The target was a DUF7793 domain-containing protein from Flavobacteriales.

Target sequence: MIKRELYSASITFDSNQILLVTFKDKVDVDLVEMIKLVDVSLEIVNNTPFYLIVDARNILGNINHEARDYITKHEAYSKLNIAQAIIVNNMPIKILANFYIKFYAQPNPVRMFSDFEEGREWLMSQ

Starting antibody Fv, with VH and VL each numbered sequentially: VH: EVQLVQSGAEVKKPGASVKVSCKASGYSFTYSTIYWVRQAPGQGLEWIGEIEADLGETNFNEKFKSRATLTVDTSTSTAYLELSSLRSEDTAVYYCARGRLLAYWGQGTLVTVSS VL: DIQMTQSPSSLSASVGDRVTITCKASQNIKFYLAWFQQKPGKAPKGLIRSADILLSGVPSRFSGSGSGTDFTLTISSLQPEDFATYYCQQNYSGSLTFGQGTKVEIK

Computed backbone of the complex, before any changes:
């Protein structure tokens, strides 16, 4: 297992090819932070295809428009990503929308869960 | 390990219906998407549609939308394709596959439509 | 619907030859293209995803390239077990479409 710590999140990559991004409490993610997050993720996966879990249960902050646009248009990241599970709880709709990668416009599977293990099982079925 | 086992070969007359089963074993069926693809003799692969096992949400090739029905039975981990109003050009091997990468395929079910 | 056109429809080659198969999409599909191999009487087997990412267990002599509308599958040194039909498949939109196939025969 490889682990990295950023301002906004911890990132791990395991032997099941699961890239886990766990967002920290009360962080805001701008373009500079998203570029770092993507760059670190690509470094640790090292051209290995990956299942992505975004654990957003603790986040109360915002991902700005530039950051969202950057990740959704990132070709290298999207080519390696097999599927994405987003783990959320009863968070405000505004915050939930900020983590919502264009759900119906995305060719790669994306699904939201309130339970981490259900999300993980869904991912491994993809 | 994931396995997809399909029902046996079928012979049908024009105008009839056929229902092909696809039983999954190994990992969780509940969260799977099951894809259906057919191949007429000597021809290429043709996507029919897909179904999400837990949500029952379907997506179809427009060509088949009016004649194809996709269902699942999660208690038996089995997906079904029903194709109605059969014609001779529906003679094909019908495959189920699991996952967006189509990494796991059933063995195929030959459906022959003849007068 | 996005149509996928393969070229050639068939080819014959000798063991050790470099084989190239092309696939053209009717519209821009970015990199959302996969390649499959099918041997007679068998279900298809995945080779490449996302235009150029080799699947696990696939020999390194297989490679993919391209983006947008034009894609290529290359076998760098053809082996006897590579006798098969090859299909490209787009997964950019909600509908899946396959190319018509390219049959590779070993001389």
């Amino acid at each position: 297992m490889i682990k990295r710590e950023l301002y906004s999140a911890s990132i791990t990559f395991d032997s099941n090819q699961i890239l886990l991004v766990t967002f920290k409490d009360k962080v805001d993610v701008d373009l500079v932070e998203m570029i770092k997050l993507v760059d670190v993720s690509l470094e640790i996966v090292n051209n290995t295809p990956f299942y992505l879990i975004v654990d957003a249960r603790n986040i109360l902050g915002n991902i700005n428009h530039e950051a969202r646009d950057y990740i959704t248009k990132h070709e290298a990241y999207s080519k390696l990503n097999i599927a994405q599970a987003i783990i959320v709880n009863n968070m405000p709709i505004k915050i939930l929308a900020n983590f919502y990668i264009k759900f119906y416009a995305q060719p790669n599977p994306v699904r939201m869960f309130s339970d981490f293990e259900e999300g993980r099982e869904w991912l491994m079925s993809q | 390990e994931v396995q997809l086992v399909q029902s046996g070969a079928e012979v049908k007359k024009p105008g009839a219906s056929v229902k092909v089963s696809c039983k999954a074993s190994g990992y969780s069926f509940t969260y799977s998407t099951i894809y259906w693809v057919r191949q007429a003799p000597g021809q290429g692969l043709e996507w029919i549609g897909e179904i999400e096992a837990d949500l029952g949400e379907t997506n179809f090739n427009e060509k088949f939308k009016s004649r194809a029905t996709l269902t699942v039975d999660t208690s038996t981990s089995t997906a079904y394709l029903e194709l109605s109003s059969l014609r001779s050009e529906d003679t094909a091997v019908y495959y189920c596959a699991r996952g967006r990468l189509l990494a796991y395929w059933g063995q195929g079910t030959l459906v022959t439509v003849s007068s | 619907d996005i149509q996928m056109t393969q070229s050639p429809s068939s080819l014959s080659a000798s063991v050790g030859d470099r084989v190239t198969i092309t696939c053209k999409a009717s519209q821009n599909i970015k990199f959302y293209l996969a390649w499959f191999q099918q041997k007679p009487g068998k279900a298809p087997k995945g080779l490449i995803r996302s235009a150029d990412i080799l699947l696990s267990g696939v020999p390194s002599r297989f490679s993919g390239s391209g983006s947008g509308t034009d894609f290529t599958l290359t076998i760098s040194s053809l082996q006897p077990e590579d006798f098969a039909t090859y299909y490209c498949q787009q997964n950019y939109s909600g509908s899946l479409t396959f190319g018509q196939g390219t049959k590779v025969e070993i001389k």

Every structure and every effect on binding described here was computed, not measured in an experiment.

## Mutant 1: VL 30, 32 and 91

The first mutant combined VL p.Lys30Ile, p.Tyr32Arg and p.Asn91Ser. In the parent sequence, meaning the best design so far, VL Tyr32 lay against target Pro107, VL Asn91 grazed that proline, and VL Lys30 had no lasting contact.

When these swaps were introduced, the predicted complex was weaker, and they were dropped. No reliable binding pose emerged. Aromatic rings stack well on proline, so losing the tyrosine may have hurt, but its effect could not be separated from the others.

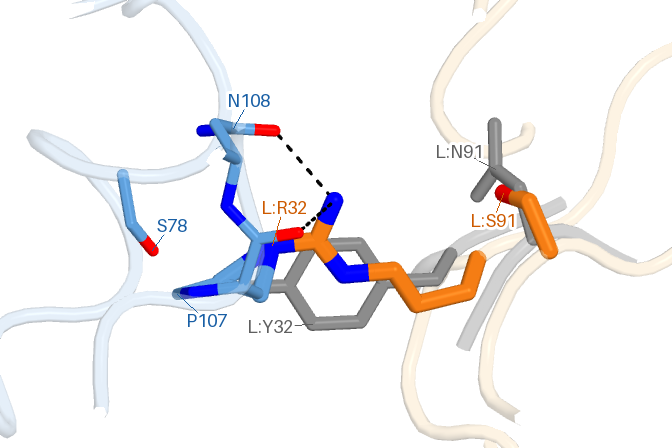
VL p.Tyr32Arg and p.Asn91Ser near target Ser78, Pro107 and Asn108, with old side chains gray, new ones orange and target residues blue. Dashes in these pictures mark polar contacts in a single prediction; the description keeps to bonds found in a majority of the models.

## Mutant 2: VL 31

VL p.Phe31Asp replaced a CDR-L1 ring that rested on target Glu75, Ser78 and Lys79.

The prediction was a far worse binder, with no dependable pose, so the phenylalanine stayed. Aspartate was probably too short to cover this helical surface, and its charge may have been repelled by target Glu75.

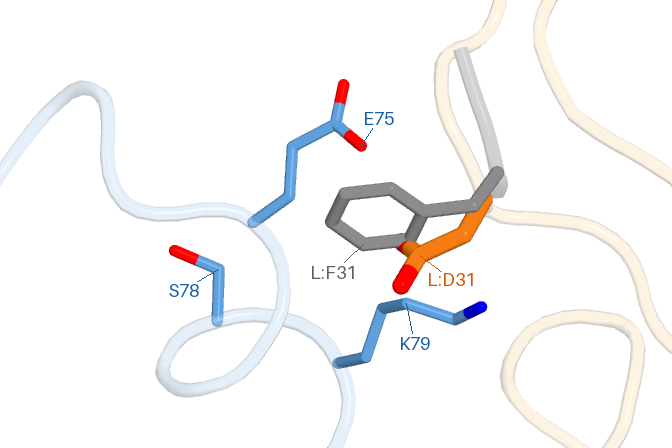
VL p.Phe31Asp, laid onto the parent's pose, with target Glu75, Ser78 and Lys79.

## Mutant 3: VH 31, VL 31 and 52

This mutant carried VH p.Tyr31Ser with VL p.Phe31Ser and p.Asp52Gly. VH Tyr31 had packed against target Glu121 and Trp122, its backbone hydrogen-bonding to target Gln126. VL Phe31 had covered target Glu75, Ser78 and Lys79, and VL Asp52 had formed a salt bridge with that lysine.

The mutant's predicted grip loosened greatly, and it was discarded. It could not be placed on the target with confidence. Stripping away aromatic surface and a charge pair together probably left too little to hold it, though no single swap could be blamed.

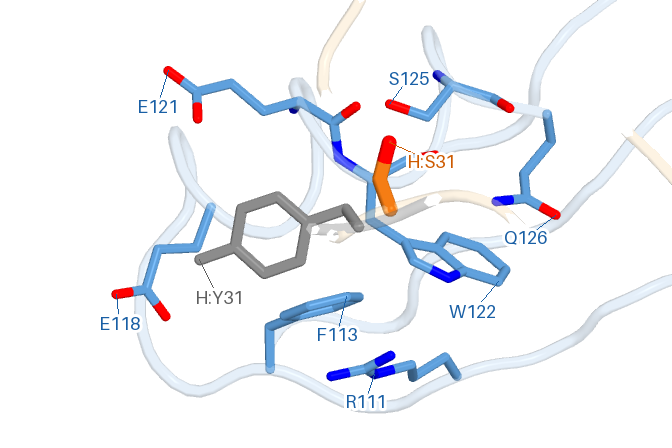
VH p.Tyr31Ser, laid onto the parent's pose, with target Arg111, Glu121, Trp122 and neighbors.

## Mutant 4: VH 54

VH p.Asp54Val changed a CDR-H2 residue that formed a salt bridge with Arg111, on a strand of the target.

With valine there, the modelled complex was far weaker and its pose uncertain, so the aspartate was retained. Valine is similar in size but cannot pair with arginine, which suggested that the carboxylate was an anchor.

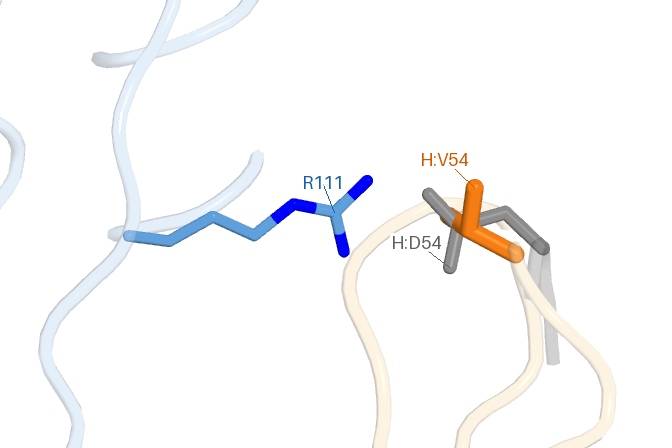
VH p.Asp54Val, laid onto the parent's pose, with target Arg111.

## Mutant 5: VH 56 and 100, VL 55

VH p.Gly56Leu and p.Arg100Lys came together with VL p.Leu55Glu. Of the old residues, only VH Arg100 in CDR-H3 touched the target consistently, packing on Pro109 and hydrogen-bonding to Asn108 and the Pro107 backbone.

The trio gave a better predicted binder, which became the parent sequence. VH Lys100 kept the contacts with target Pro107 and Pro109 but not Asn108, while VH Leu56 and VL Glu55 made no steady contact. Elsewhere, VH Glu52 gained a salt bridge to target Arg111, and VL Arg49 lost its bond to the backbone of target Asn81. These shifts did not reveal which swap helped.

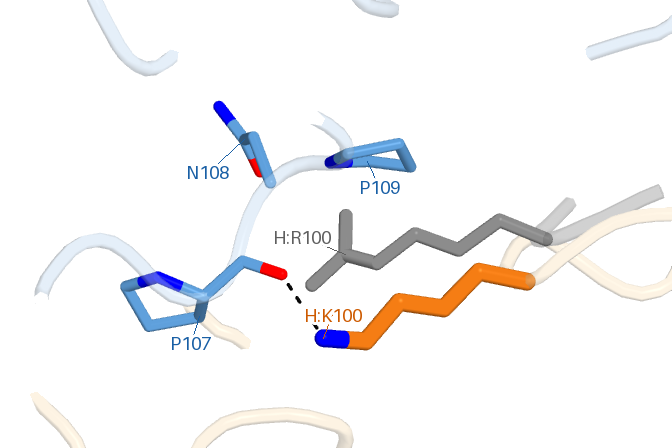
VH p.Arg100Lys with target Pro107, Asn108 and Pro109.

## Mutant 6: VL 32

VL p.Tyr32Thr exchanged the CDR-L1 residue lying against target Pro107.

The computed grip loosened sharply, no trustworthy pose was found, and the parent sequence stood. Threonine keeps a hydroxyl but has neither tyrosine's reach nor its flat face, both of which probably suited this target loop.

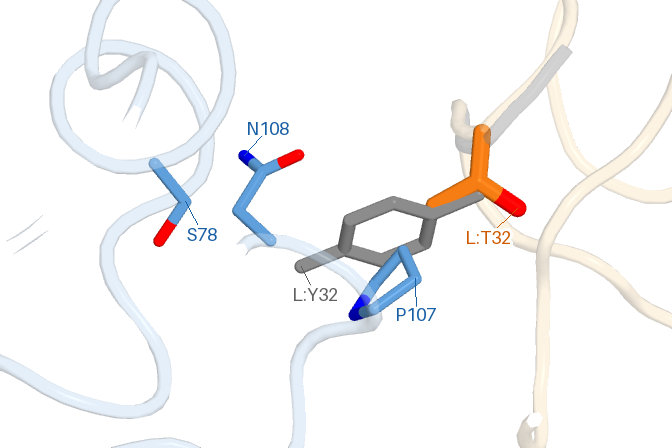
VL p.Tyr32Thr with target Ser78, Pro107 and Asn108.

## Mutant 7: VH 28 and 55, VL 49

Here VH p.Ser28Lys and p.Leu55Asp accompanied VL p.Arg49Glu. VH Ser28 had hydrogen-bonded to target Glu121 and, through its backbone, to Ser125. VH Leu55 had leaned on target Arg111. VL Arg49 had touched target Pro49 and bonded to the Lys79 backbone.

Once these swaps were made, the predicted complex was much weaker, and none was kept. Each altered the charge at a contact site, but without a credible pose the cause remained open.

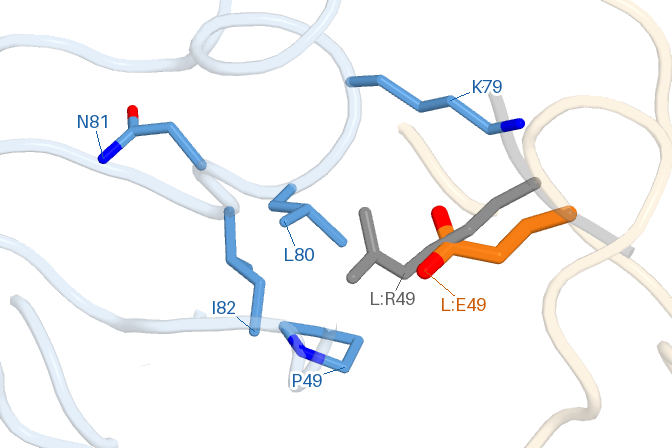
VL p.Arg49Glu with target Pro49 and the stretch from Lys79 to Ile82.

## Mutant 8: VL 49

VL p.Arg49Met altered the same framework arginine, which packed on target Pro49 and hydrogen-bonded to the Lys79 backbone.

The result was a far better predicted binder and a new parent sequence. VL Met49 gave up the hydrogen bond but stayed against target Pro49. VH Leu101 now packed on target Ile82, and VH Tyr27 on target Ser125. A flexible, uncharged side chain likely suited this largely nonpolar patch, where burying a charge of either sign could be costly.

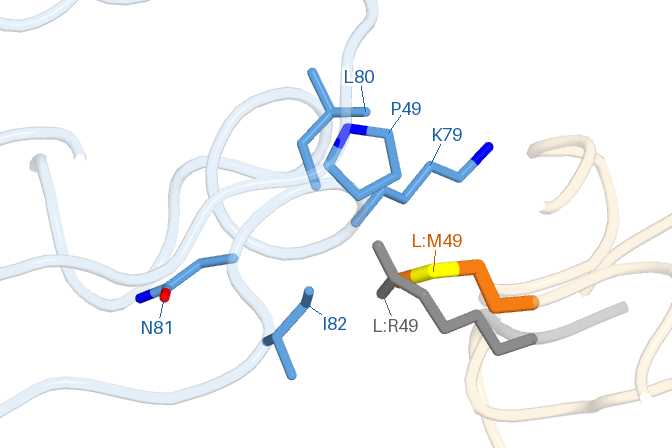
VL p.Arg49Met with target Pro49 and the stretch from Lys79 to Ile82.

## Mutant 9: VL 50

VL p.Ser50Leu replaced a CDR-L2 serine that sat against target Lys79 and hydrogen-bonded to its backbone.

The modelled grip loosened, and serine was kept. VL Leu50 still touched the lysine but could not make the bond. VH Tyr31 gained a hydrogen bond to target Glu118, while VH Leu101 and Tyr27 lost their recently gained packing. The bulkier residue may have nudged the whole antibody out of its fit.

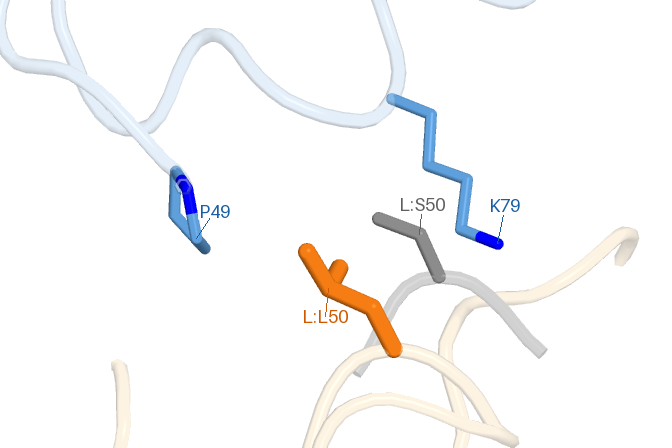
VL p.Ser50Leu with target Pro49 and Lys79.

## Mutant 10: VL 52

VL p.Asp52Gln changed the salt-bridge partner of target Lys79.

With glutamine in place, the complex was predicted to be weaker, and the swap was set aside. VL Gln52 hydrogen-bonded to the lysine and VL Ile53 packed against it, but these neutral contacts apparently did not make up for the charge pair.

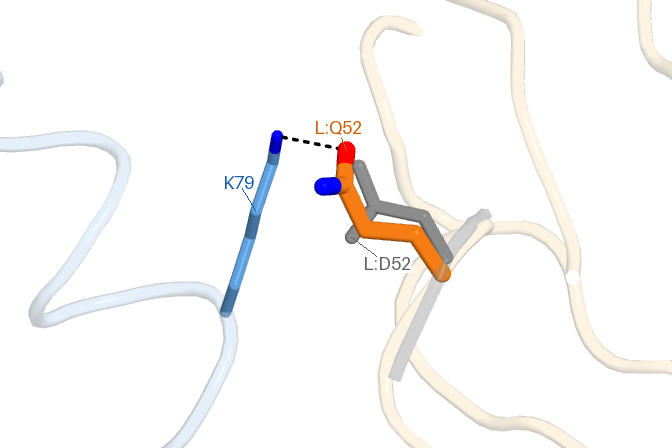
VL p.Asp52Gln with target Lys79.

## Mutant 11: VH 52

VH p.Glu52Ile replaced a CDR-H2 glutamate that formed a salt bridge with target Arg111.

This was predicted to be a better binder, and it became the parent sequence. VH Ile52 packed against target Tyr100 and Tyr104. VH Tyr35 gained a hydrogen bond to target Tyr104 and VH Tyr31 one to Glu118, although VH Tyr31 and Lys100 lost bonds involving backbone atoms. With VH Asp54 available for the arginine, a nonpolar side chain against the tyrosines was probably worth more than another acid.

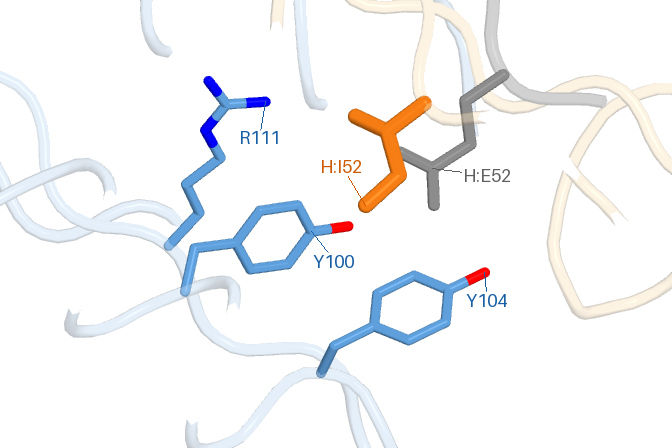
VH p.Glu52Ile with target Tyr100, Tyr104 and Arg111.

## Mutant 12: VH 55

VH p.Leu55Glu changed a leucine that by now rested on Ala97 and Ile101 in a target helix.

The predicted grip slackened, so leucine remained. VH Glu55 formed a salt bridge with target Arg111 instead of covering the helix, and the new bonds to target Glu118 and Tyr104 disappeared, though some backbone bonds returned. The added charge pair seemed a poor trade for hydrophobic packing.

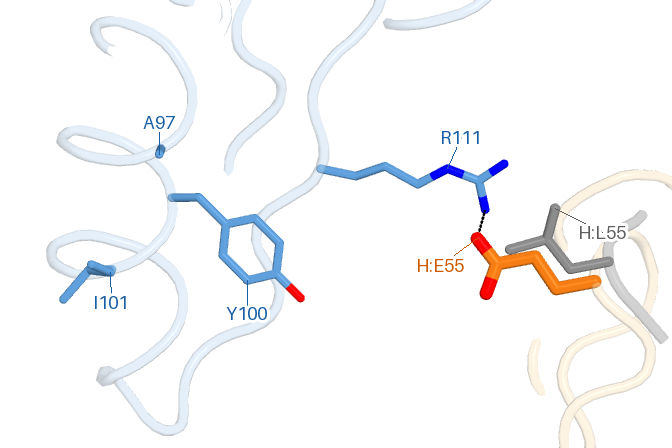
VH p.Leu55Glu with target Ala97, Tyr100, Ile101 and Arg111.

## Mutant 13: VH 50, VL 32 and 53

This mutant joined VH p.Glu50Tyr to VL p.Tyr32Phe and p.Ile53Arg. VH Glu50 had hydrogen-bonded to target Tyr104. VL Tyr32 had packed on target Pro107 and Asn108 and bonded to the latter, and VL Ile53 had touched target Pro49 and Leu80.

With all three introduced, the computed complex was far weaker, and they were rejected. VH Tyr50 and VL Phe32 kept the packing but lost the hydrogen bonds, and VL Arg53 no longer touched target Leu80. A new bond from VH Thr33 to target Tyr104 evidently did not compensate. Any of these losses could have contributed.

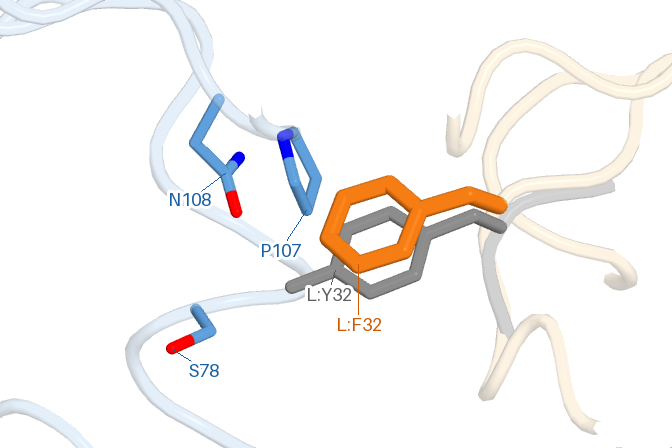
VL p.Tyr32Phe with target Ser78, Pro107 and Asn108.

## Mutant 14: VH 59, VL 91

VH p.Asn59Phe was paired with VL p.Asn91Tyr. The VH asparagine had no persistent contact, and the VL one only brushed target Pro107.

The pair made a better predicted binder, and both swaps entered the parent sequence. VH Phe59 packed against target Tyr104, which lost its bond to VH Tyr35, while VL Tyr91 remained marginal. VH Lys100 also settled on target Pro107, and VL Ile53 on target Lys79. The new aromatic contact was a plausible explanation, but neither swap was tested alone.

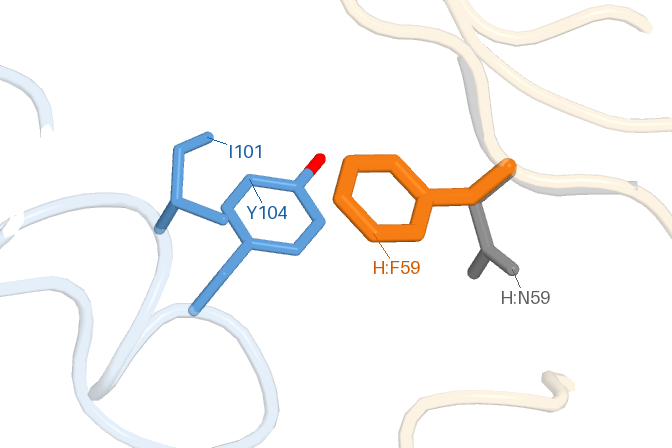
VH p.Asn59Phe with target Ile101 and Tyr104.

## Mutant 15: VH 32, VL 31 and 91

VH p.Ser32Gly was combined with VL p.Phe31Tyr and p.Tyr91Met. VH Ser32 had grazed target Ser125, VL Phe31 had covered target Glu75, Ser78 and Lys79, and VL Tyr91 had skimmed target Pro107.

The expected grip loosened, and the parent sequence was retained. The new residues touched the same partners, and VH Lys100 even regained a bond to the backbone of target Pro107, so the contacts did not explain the decline.

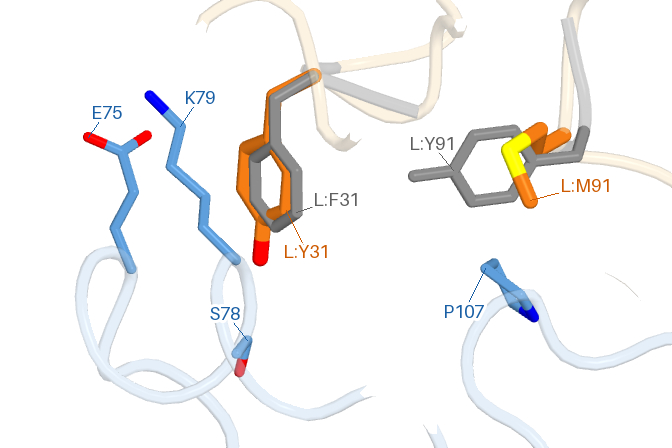
VL p.Phe31Tyr and p.Tyr91Met with target Glu75, Ser78, Lys79 and Pro107.

## What the target favored

Mutant 14 was the best design overall, with a confidently modelled interface and far better predicted binding than the start. It carried VH p.Glu52Ile, p.Gly56Leu, p.Asn59Phe and p.Arg100Lys, and VL p.Arg49Met, p.Leu55Glu and p.Asn91Tyr.

Final sequence: VH: EVQLVQSGAEVKKPGASVKVSCKASGYSFTYSTIYWVRQAPGQGLEWIGEIIADLLETFFNEKFKSRATLTVDTSTSTAYLELSSLRSEDTAVYYCARGKLLAYWGQGTLVTVSS VL: DIQMTQSPSSLSASVGDRVTITCKASQNIKFYLAWFQQKPGKAPKGLIMSADILESGVPSRFSGSGSGTDFTLTISSLQPEDFATYYCQQYYSGSLTFGQGTKVEIK

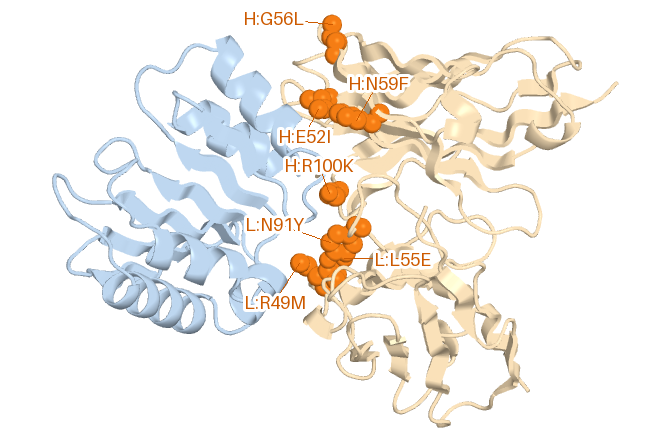
The final complex, with the target pale blue, the binder pale orange and side chains differing from the start as orange spheres.

The predictions favored acids at VH 54 and VL 52, facing target Arg111 and Lys79, and a small hydrogen-bonding serine at VL 50. They also favored phenylalanine at VL 31 over the target helix at Glu75 to Lys79, and tyrosine at VL 32 against target Pro107 and Asn108.

Nonpolar side chains were preferred at VL 49, beside target Pro49, and at VH 52 and 55, over target Ala97, Tyr100, Ile101 and Tyr104. Support was less direct for VH Phe59 and Glu50 at target Tyr104, VH Tyr31 at target Glu118 to Trp122, VH Lys100 at target Pro107 and Pro109, and VL Ile53 at target Leu80, since these were changed only in combination.

The predictions argued against shrinking the VL aromatics, neutralizing the anchoring acids, putting leucine at VL 50, or placing charge on the nonpolar patches, even where it bought another salt bridge.